# Side-chain swaps in a nanobody against archaeal Rpo11

The target is the archaeal DNA-directed RNA polymerase subunit Rpo11: MEEGDIKMKVVERNENELRLEIEGEENTLLAPLTSKLLENENVDLATNSMTHSLLGNSILYVKMKKGDALEAVESAATSLASDFEEFGRKYRAAIV

The starting binder is a nanobody, numbered sequentially along its chain: QVQLVESGGGLVQAGGSLRLSCAASGISIRGMMLAWYRQDPGKQRALVARILDTGVTVYDDSVKGRFTISRDNAKNTVHLQMNSLKPEDTAVYYCNALNKNAGEQYWGQGTQVTVSS

Predicted starting complex, target first:
Amino acid sequence: MEEGDIKMKVVERNENELRLEIEGEENTLLAPLTSKLLENENVDLATNSMTHSLLGNSILYVKMKKGDALEAVESAATSLASDFEEFGRKYRAAIV
Amino acid sequence: QVQLVESGGGLVQAGGSLRLSCAASGISIRGMMLAWYRQDPGKQRALVARILDTGVTVYDDSVKGRFTISRDNAKNTVHLQMNSLKPEDTAVYYCNALNKNAGEQYWGQGTQVTVSS
Repeated sequence: MEEGDIKMKVVERNENELRLEIEGEENTLLAPLTSKLLENENVDLATNSMTHSLLGNSILYVKMKKGDALEAVESAATSLASDFEEFGRKYRAAIV
Repeated sequence: QVQLVESGGGLVQAGGSLRLSCAASGISIRGMMLAWYRQDPGKQRALVARILDTGVTVYDDSVKGRFTISRDNAKNTVHLQMNSLKPEDTAVYYCNALNKNAGEQYWGQGTQVTVSS
């Protein structure tokens, strides 16, 4: 398993806020990841935005109502991965 | 000019119901995350309910089963049906619209809800 292409940087973190800068192909998953975060009742606000269109970098911002922002992002990412795995199973079953 | 305008607040007895409405102008709510927040004096606004662009809803534990958020993209409105009201529900309620992919938020001016025992 190779992980060399993901570039993430913590730009800001405090007790209830997190700002991550994300580069490369992983920033294309920020929209569904943000939606997953907004389904979490402990998340007050989640957004993603482009920092510079020429560089293609994106910022994921998370503000928590309660709980840890990094844990919420990890949980949301895990949930999203599970959704894609489930889609793959259903797709293979449907095109038999 | 973007505006969110709340209505439907007022005075109601405990156990009663109110329906809050929020009308948006100057933007389309289609594709936006919509929410109701409440604010108590001296405190930050707190999330009460959210409805995503997909229709998925999220509620604060204190209102689950009593409040229902809904959206009408065609009429450019969001609503909060408040049932079984308690004195603890007394607050100023604010409508919020979020473009999650641009980080843009819009707020209404608020509507007072007062629940008397």

All structures and outcomes here are computed rather than measured, so real binding may differ.

## G103S

How does G103S change predicted binding relative to the parent, the best design so far? It erodes binding severely.

Gly103, in the binder's CDR3, only grazes the target's Thr47 and Asn48, yet with serine the model cannot place the binder reliably. Such light contact does not explain the loss. The loop may need a backbone conformation that glycine adopts more easily.

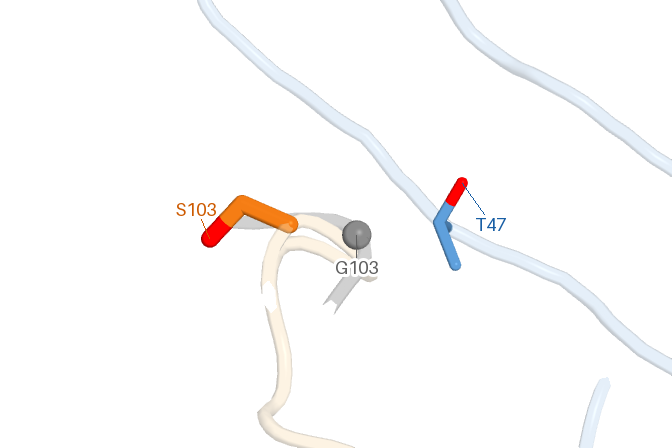
G103S near target Thr47, overlaid on the parent's pose, with the old side chain gray, the new one orange and target residues blue. Each close-up shows one of several predicted models, with close polar atoms joined by dashes; the text follows the consensus of the predictions, so the two can differ.

## R50T

Does R50T weaken or strengthen the predicted association with the target? It weakens it greatly.

The binder's Arg50, in CDR2, rests against target Leu38 and hydrogen-bonds to the backbone of Leu38, Val43 and Asp44. Threonine is probably too short to reach those backbone groups, and the variant has no dependable docking arrangement.

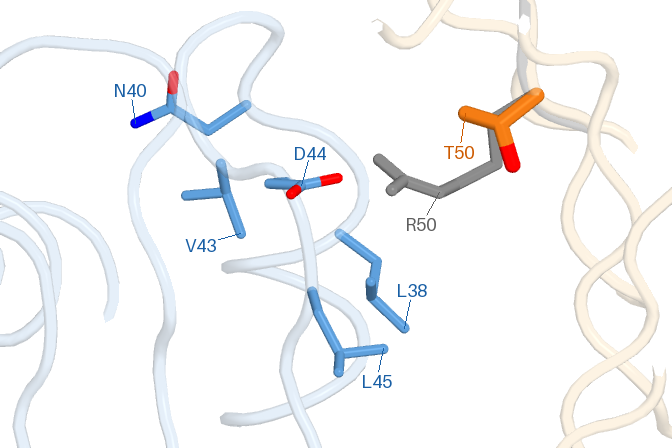
R50T on the parent's pose, with target Leu38, Val43 and Asp44.

## R50D

Is R50D predicted to be beneficial, detrimental or neutral? Strongly detrimental.

Arginine donates hydrogen bonds, which suits backbone carbonyl oxygens. Aspartate is a short acceptor and would also bring negative charge toward the target's Asp44. Either mismatch could explain why the model settles on no clear complex.

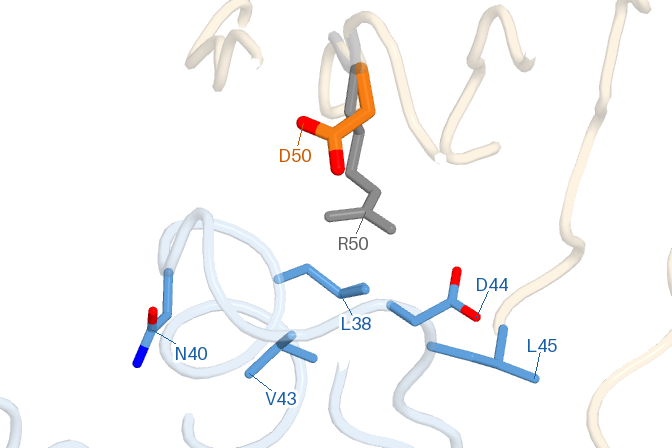
R50D on the parent's pose, with target Leu38, Val43 and Asp44.

## R50G

True or false: R50G strengthens predicted binding. False; it becomes far weaker.

Glycine leaves no side chain to lie against target Leu38 or bond to the nearby backbone, and the binder's placement becomes uncertain. Since nothing bulky or charged is added, the result suggests that losing arginine is damaging in itself.

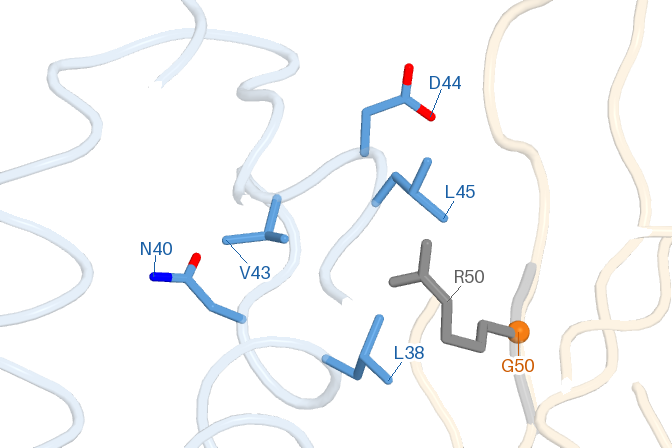
R50G on the parent's pose, with target Leu38, Val43 and Asp44.

## N101Q

Is the N101Q variant expected to be a poorer binder than the parent? Yes, a poorer one.

Asn101, in the binder's CDR3, hydrogen-bonds to target Asn48. Glutamine offers the same amide one carbon farther out, but yields no trustworthy pose. The bond may depend on the side chain's reach as well as its chemistry.

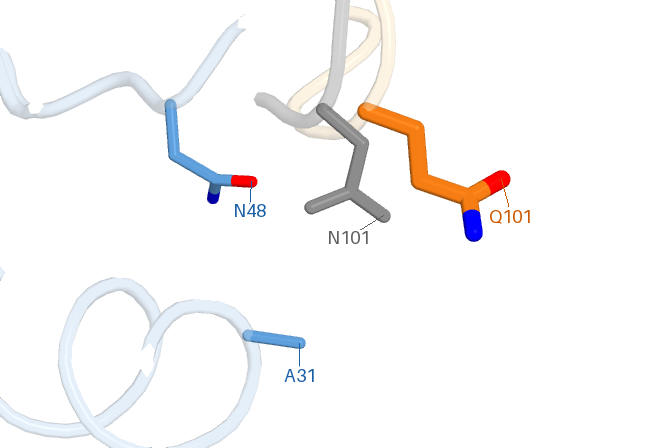
N101Q beside target Ala31 and Asn48.

## L98M

What does L98M do to predicted binding? It erodes it sharply.

The binder's Leu98, in CDR3, nestles against Leu38 on a target helix and Leu45 and Thr47 on a strand. Methionine is also hydrophobic, but with it the model loses confidence in the complex. An unbranched, more flexible chain may fit this patch less well than leucine does.

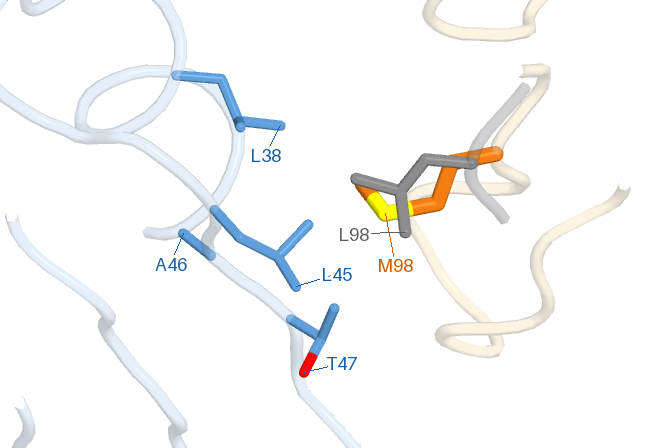
L98M among target Leu38, Leu45, Ala46 and Thr47.

## R50P

Is R50P expected to tighten or loosen the association? It loosens it considerably.

Proline cannot donate the hydrogen bonds that Arg50 makes to the target backbone, and its ring may also distort the binder's own strand. No convincing bound arrangement emerges.

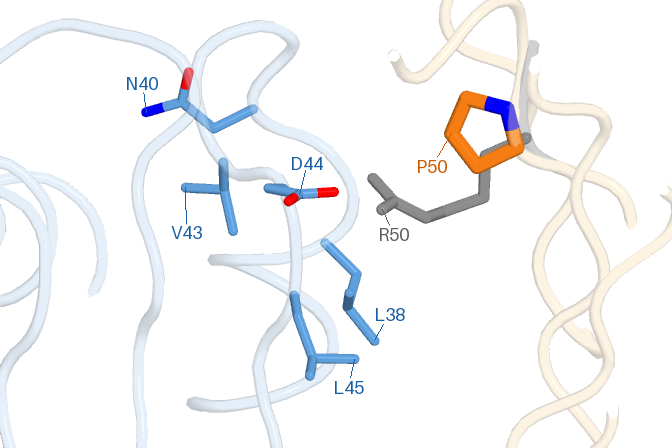
R50P on the parent's pose, with target Leu38, Val43 and Asp44.

## R50K

Which word fits the predicted effect of R50K: beneficial, detrimental or neutral? Detrimental, by a wide margin.

Lysine keeps the positive charge and much of the length, yet the binder cannot be docked with assurance. Charge alone therefore seems insufficient. Arginine's flat guanidinium group spreads its donors widely enough to bridge the backbone of target Leu38, Val43 and Asp44, which lysine's compact amino group probably cannot do.

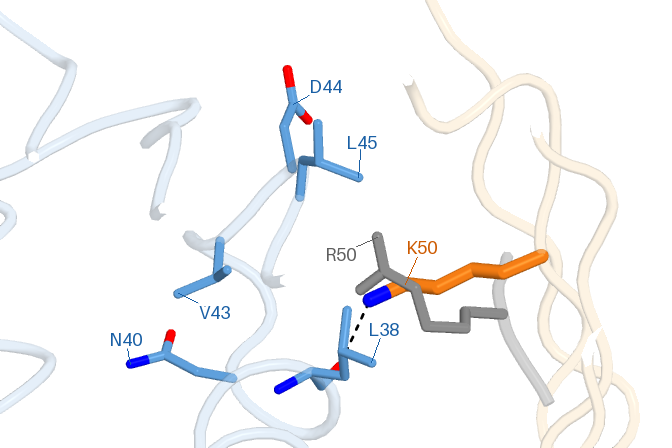
R50K beside target Leu38, Val43 and Asp44.

## N101H

True or false: N101H improves binding in the model. False; modelled binding gets weaker.

Histidine can donate and accept hydrogen bonds, but its ring is bulkier than asparagine's amide and presents its polar atoms differently. It plausibly fails to reproduce the bond to target Asn48, though the variant's pose is too uncertain to show this.

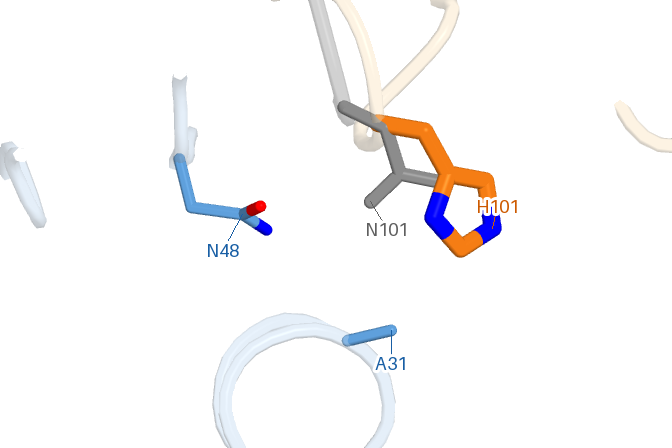
N101H beside target Ala31 and Asn48.

## A102Y

Is the A102Y variant predicted to bind more poorly than the parent? No, about equally well.

Ala102, in the binder's CDR3, brushes target Asn48 and Ser49. Tyrosine, despite its size, only skims Asn48. The position seems to offer room for a ring but little surface for it to use, and the parent keeps alanine.

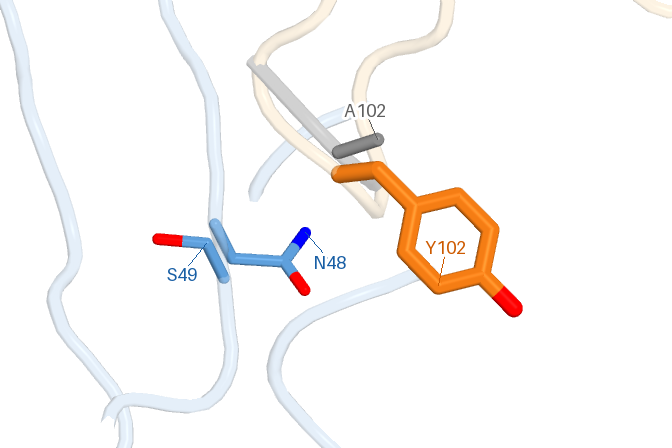
A102Y near target Asn48 and Ser49.

## A102Q

How does A102Q affect modelled binding? It leaves it essentially as is.

Like alanine, glutamine stays at the fringe of target Asn48 and Ser49, and its amide finds no hydrogen-bond partner there. Elsewhere, the binder's Met33 gains contact with target Ser35, and its Lys100 with target Ala31. These additions bring no clear advantage, so the swap is dropped.

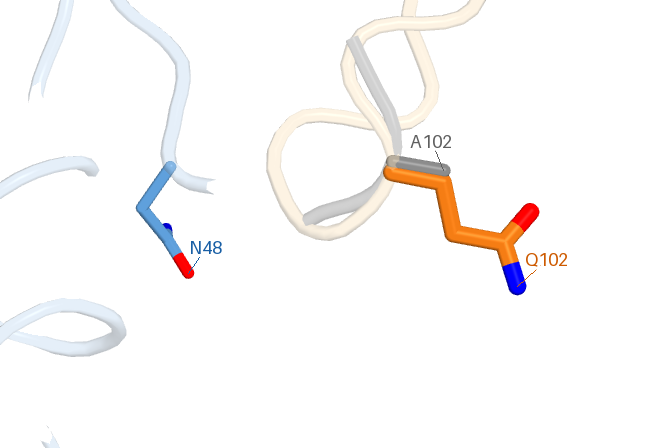
A102Q near target Asn48.

## R50Y

Does R50Y weaken or strengthen the computed association? It weakens it drastically.

Tyrosine is large and could in principle lie against target Leu38. However, a hydroxyl on a rigid ring is unlikely to replace arginine's spread of backbone hydrogen bonds, and the model finds no credible placement for the binder.

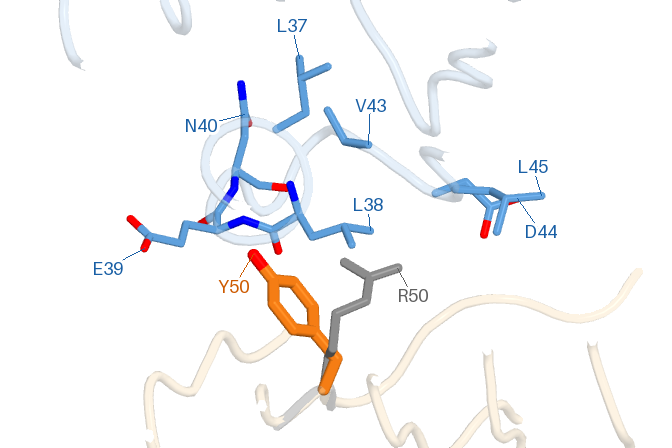
R50Y on the parent's pose, with target Leu38, Glu39, Val43 and Asp44.

## K100Y

Would you call the predicted effect of K100Y beneficial, detrimental or neutral? Beneficial.

Lys100, in the binder's CDR3, lies along Thr34, Ser35 and Leu38 of the target helix, while its backbone hydrogen-bonds to that of target Asn48. Tyrosine preserves all of this and also reaches Ala31, and the binder's Met33 picks up contact with target Ser35.

The lysine has no salt bridge to lose, and a broad ring probably covers this uncharged stretch of helix better than a thin, charged chain. The K100Y variant becomes the parent.

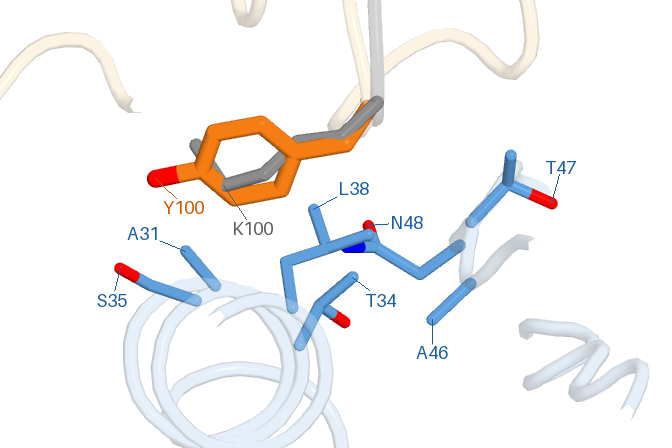
K100Y with target Ala31, Thr34, Ser35, Leu38 and Asn48.

## V56K

True or false: V56K strengthens predicted binding. True, it improves on the K100Y parent.

Val56, in the binder's CDR2, leans on Glu39 of the target helix. Lysine maintains that contact and adds a salt bridge to Glu39, which appears to outweigh its closeness to the like-charged target Lys36.

Other contacts shift too. The binder's Leu52 trades target Glu39 for Ser35, its Met33 leaves Ser35, and its Leu98 loses contact with Leu38. The swap is carried forward, making the parent V56K/K100Y.

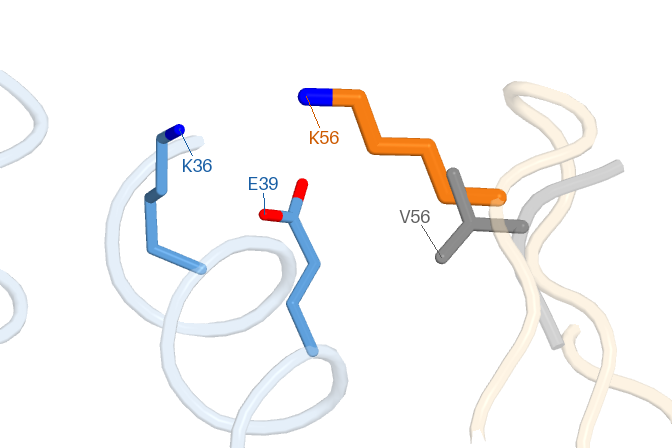
V56K near target Lys36 and Glu39.

## R50L

Is the R50L variant expected to bind more poorly than this parent? Yes, far more poorly.

Leucine might supply nonpolar contact with target Leu38, but its side chain cannot hydrogen-bond to the backbone there. Even with Lys56 and Tyr100 in the binder, no reliable pose is found, so those swaps apparently cannot make up for Arg50.

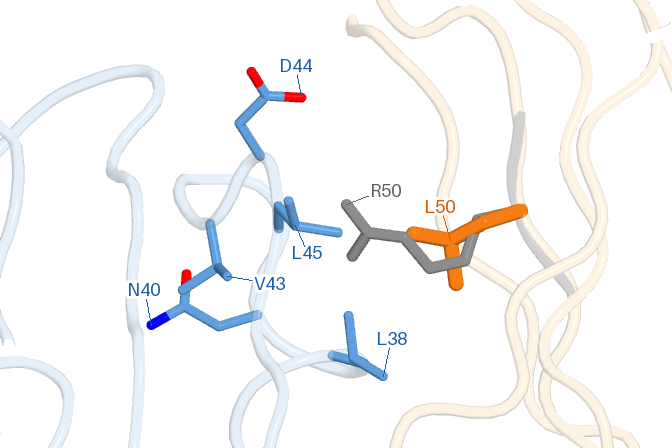
R50L on the parent's pose, with target Leu38, Val43 and Asp44.

## N101T

What happens to predicted binding with N101T? It erodes.

In the current parent, Asn101 touches target Ala31 and Asn48 and hydrogen-bonds to the latter. Threonine retains only the Ala31 contact. A backbone hydrogen bond that the binder's Ala102 makes with Asn48 in this parent disappears too, suggesting that asparagine helps hold the loop against the target strand. The binder's Leu52 also loses target Ser35, and its Lys56 moves away from target Lys36.

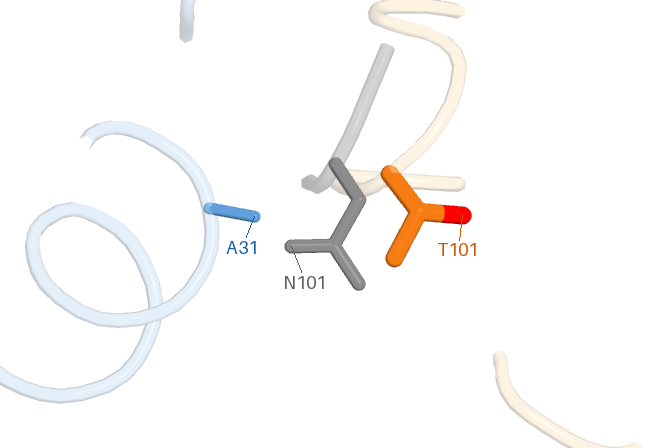
N101T near target Ala31, with the parent overlaid on the variant's pose.

## A102M

Is A102M predicted to weaken or strengthen the association? It does neither.

Methionine makes the same backbone-to-backbone hydrogen bond with target Asn48 as the parent's Ala102, and adds no contact. A bond formed by the main chain fits the tolerance for tyrosine, glutamine and methionine at this position. Alanine stays.

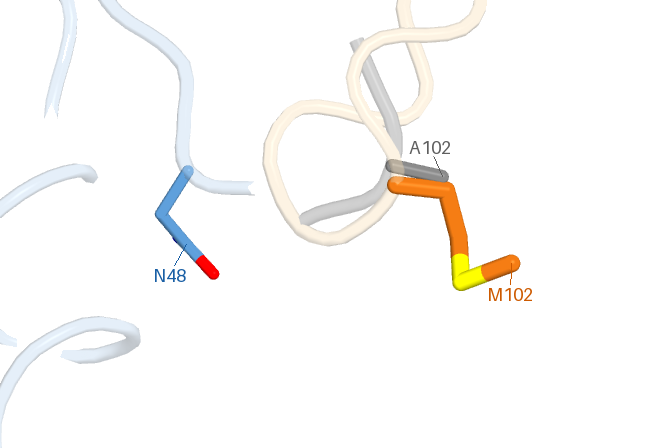
A102M near target Asn48.

## N101S

Is the modelled effect of N101S beneficial, detrimental or neutral? Detrimental.

Serine gives up asparagine's hydrogen bond to target Asn48 and comes only into faint contact with Ala31, Asn48 and Ser49. A backbone hydrogen bond from the binder's Tyr100 to Asn48 is lost as well. With both shorter and larger polar residues faring worse, the site seems to need asparagine's particular length and shape.

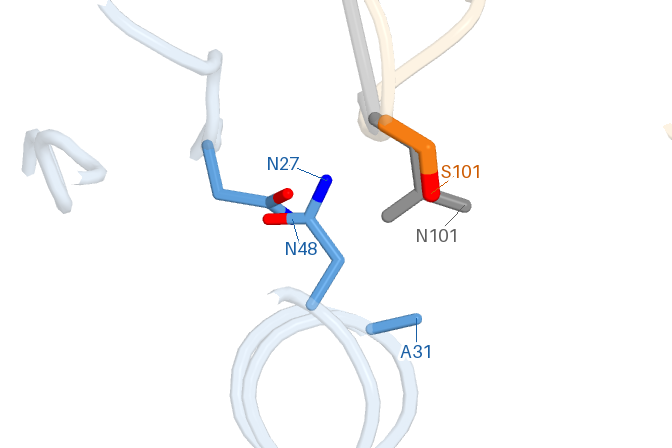
N101S with target Asn27, Ala31 and Asn48.

## M33A

True or false: M33A strengthens binding in the model. True, predicted binding improves.

Met33, in the binder's CDR1, presses against target Leu38, which alanine scarcely reaches. In exchange, the binder's Leu98 regains contact with Leu38, and its Leu52 returns from target Ser35 to Glu39. Removing the long methionine may relieve crowding and let these leucines settle against the helix, although the contacts alone do not establish this. The swap is kept.

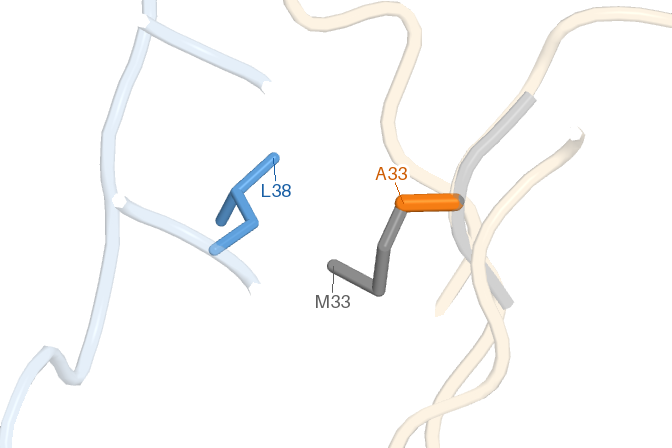
M33A near target Leu38.

## What Rpo11 wants from a binder

The best design overall is M33A/V56K/K100Y: QVQLVESGGGLVQAGGSLRLSCAASGISIRGMALAWYRQDPGKQRALVARILDTGKTVYDDSVKGRFTISRDNAKNTVHLQMNSLKPEDTAVYYCNALNYNAGEQYWGQGTQVTVSS

It is predicted to bind far better than the starting nanobody, with moderate confidence in the modelled interface.

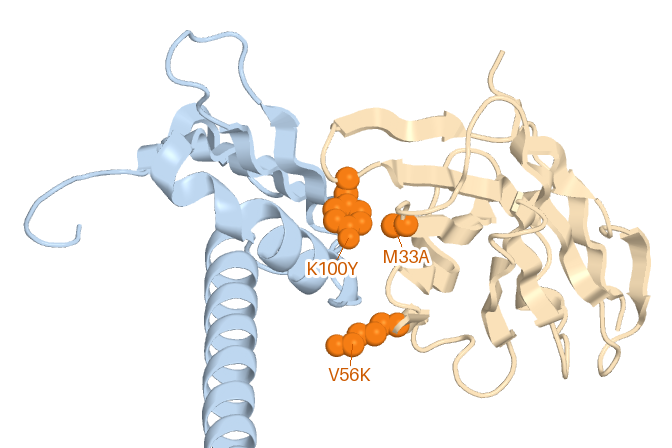
The final complex, with the target pale blue, the binder pale orange and the side chains changed from the start as orange spheres.

The predictions favor keeping the binder's Arg50, Leu98 and Asn101. Arg50 bonds to the target backbone at Leu38, Val43 and Asp44, and every replacement tried fails badly, even lysine. Leu98 fits a branched hydrophobic side chain against target Leu38, Leu45 and Thr47. Asn101 presents a short amide to target Asn48, which the backbone of binder residues 100 and 102 also engages.

Along the target helix, the predictions favor an aromatic ring at binder position 100 over Thr34, Ser35 and Leu38, a positive charge at 56 facing Glu39, and a small side chain at 33. Each preference rests on a single swap.

Other contacts appear in both the starting and final designs but are untested. The binder's Tyr37 hydrogen-bonds to target Asp44, its Leu52 and Val58 lie against the target from Leu38 to Glu41, and its Asp60 and Lys64 form salt bridges with target Lys65 and Glu41, respectively.

The predictions show little to gain from a larger side chain at binder position 102. They argue against replacing Gly103 with serine, and against assuming that similar residues are interchangeable at 50, 98 or 101, where shape and reach seem to matter as much as chemical class.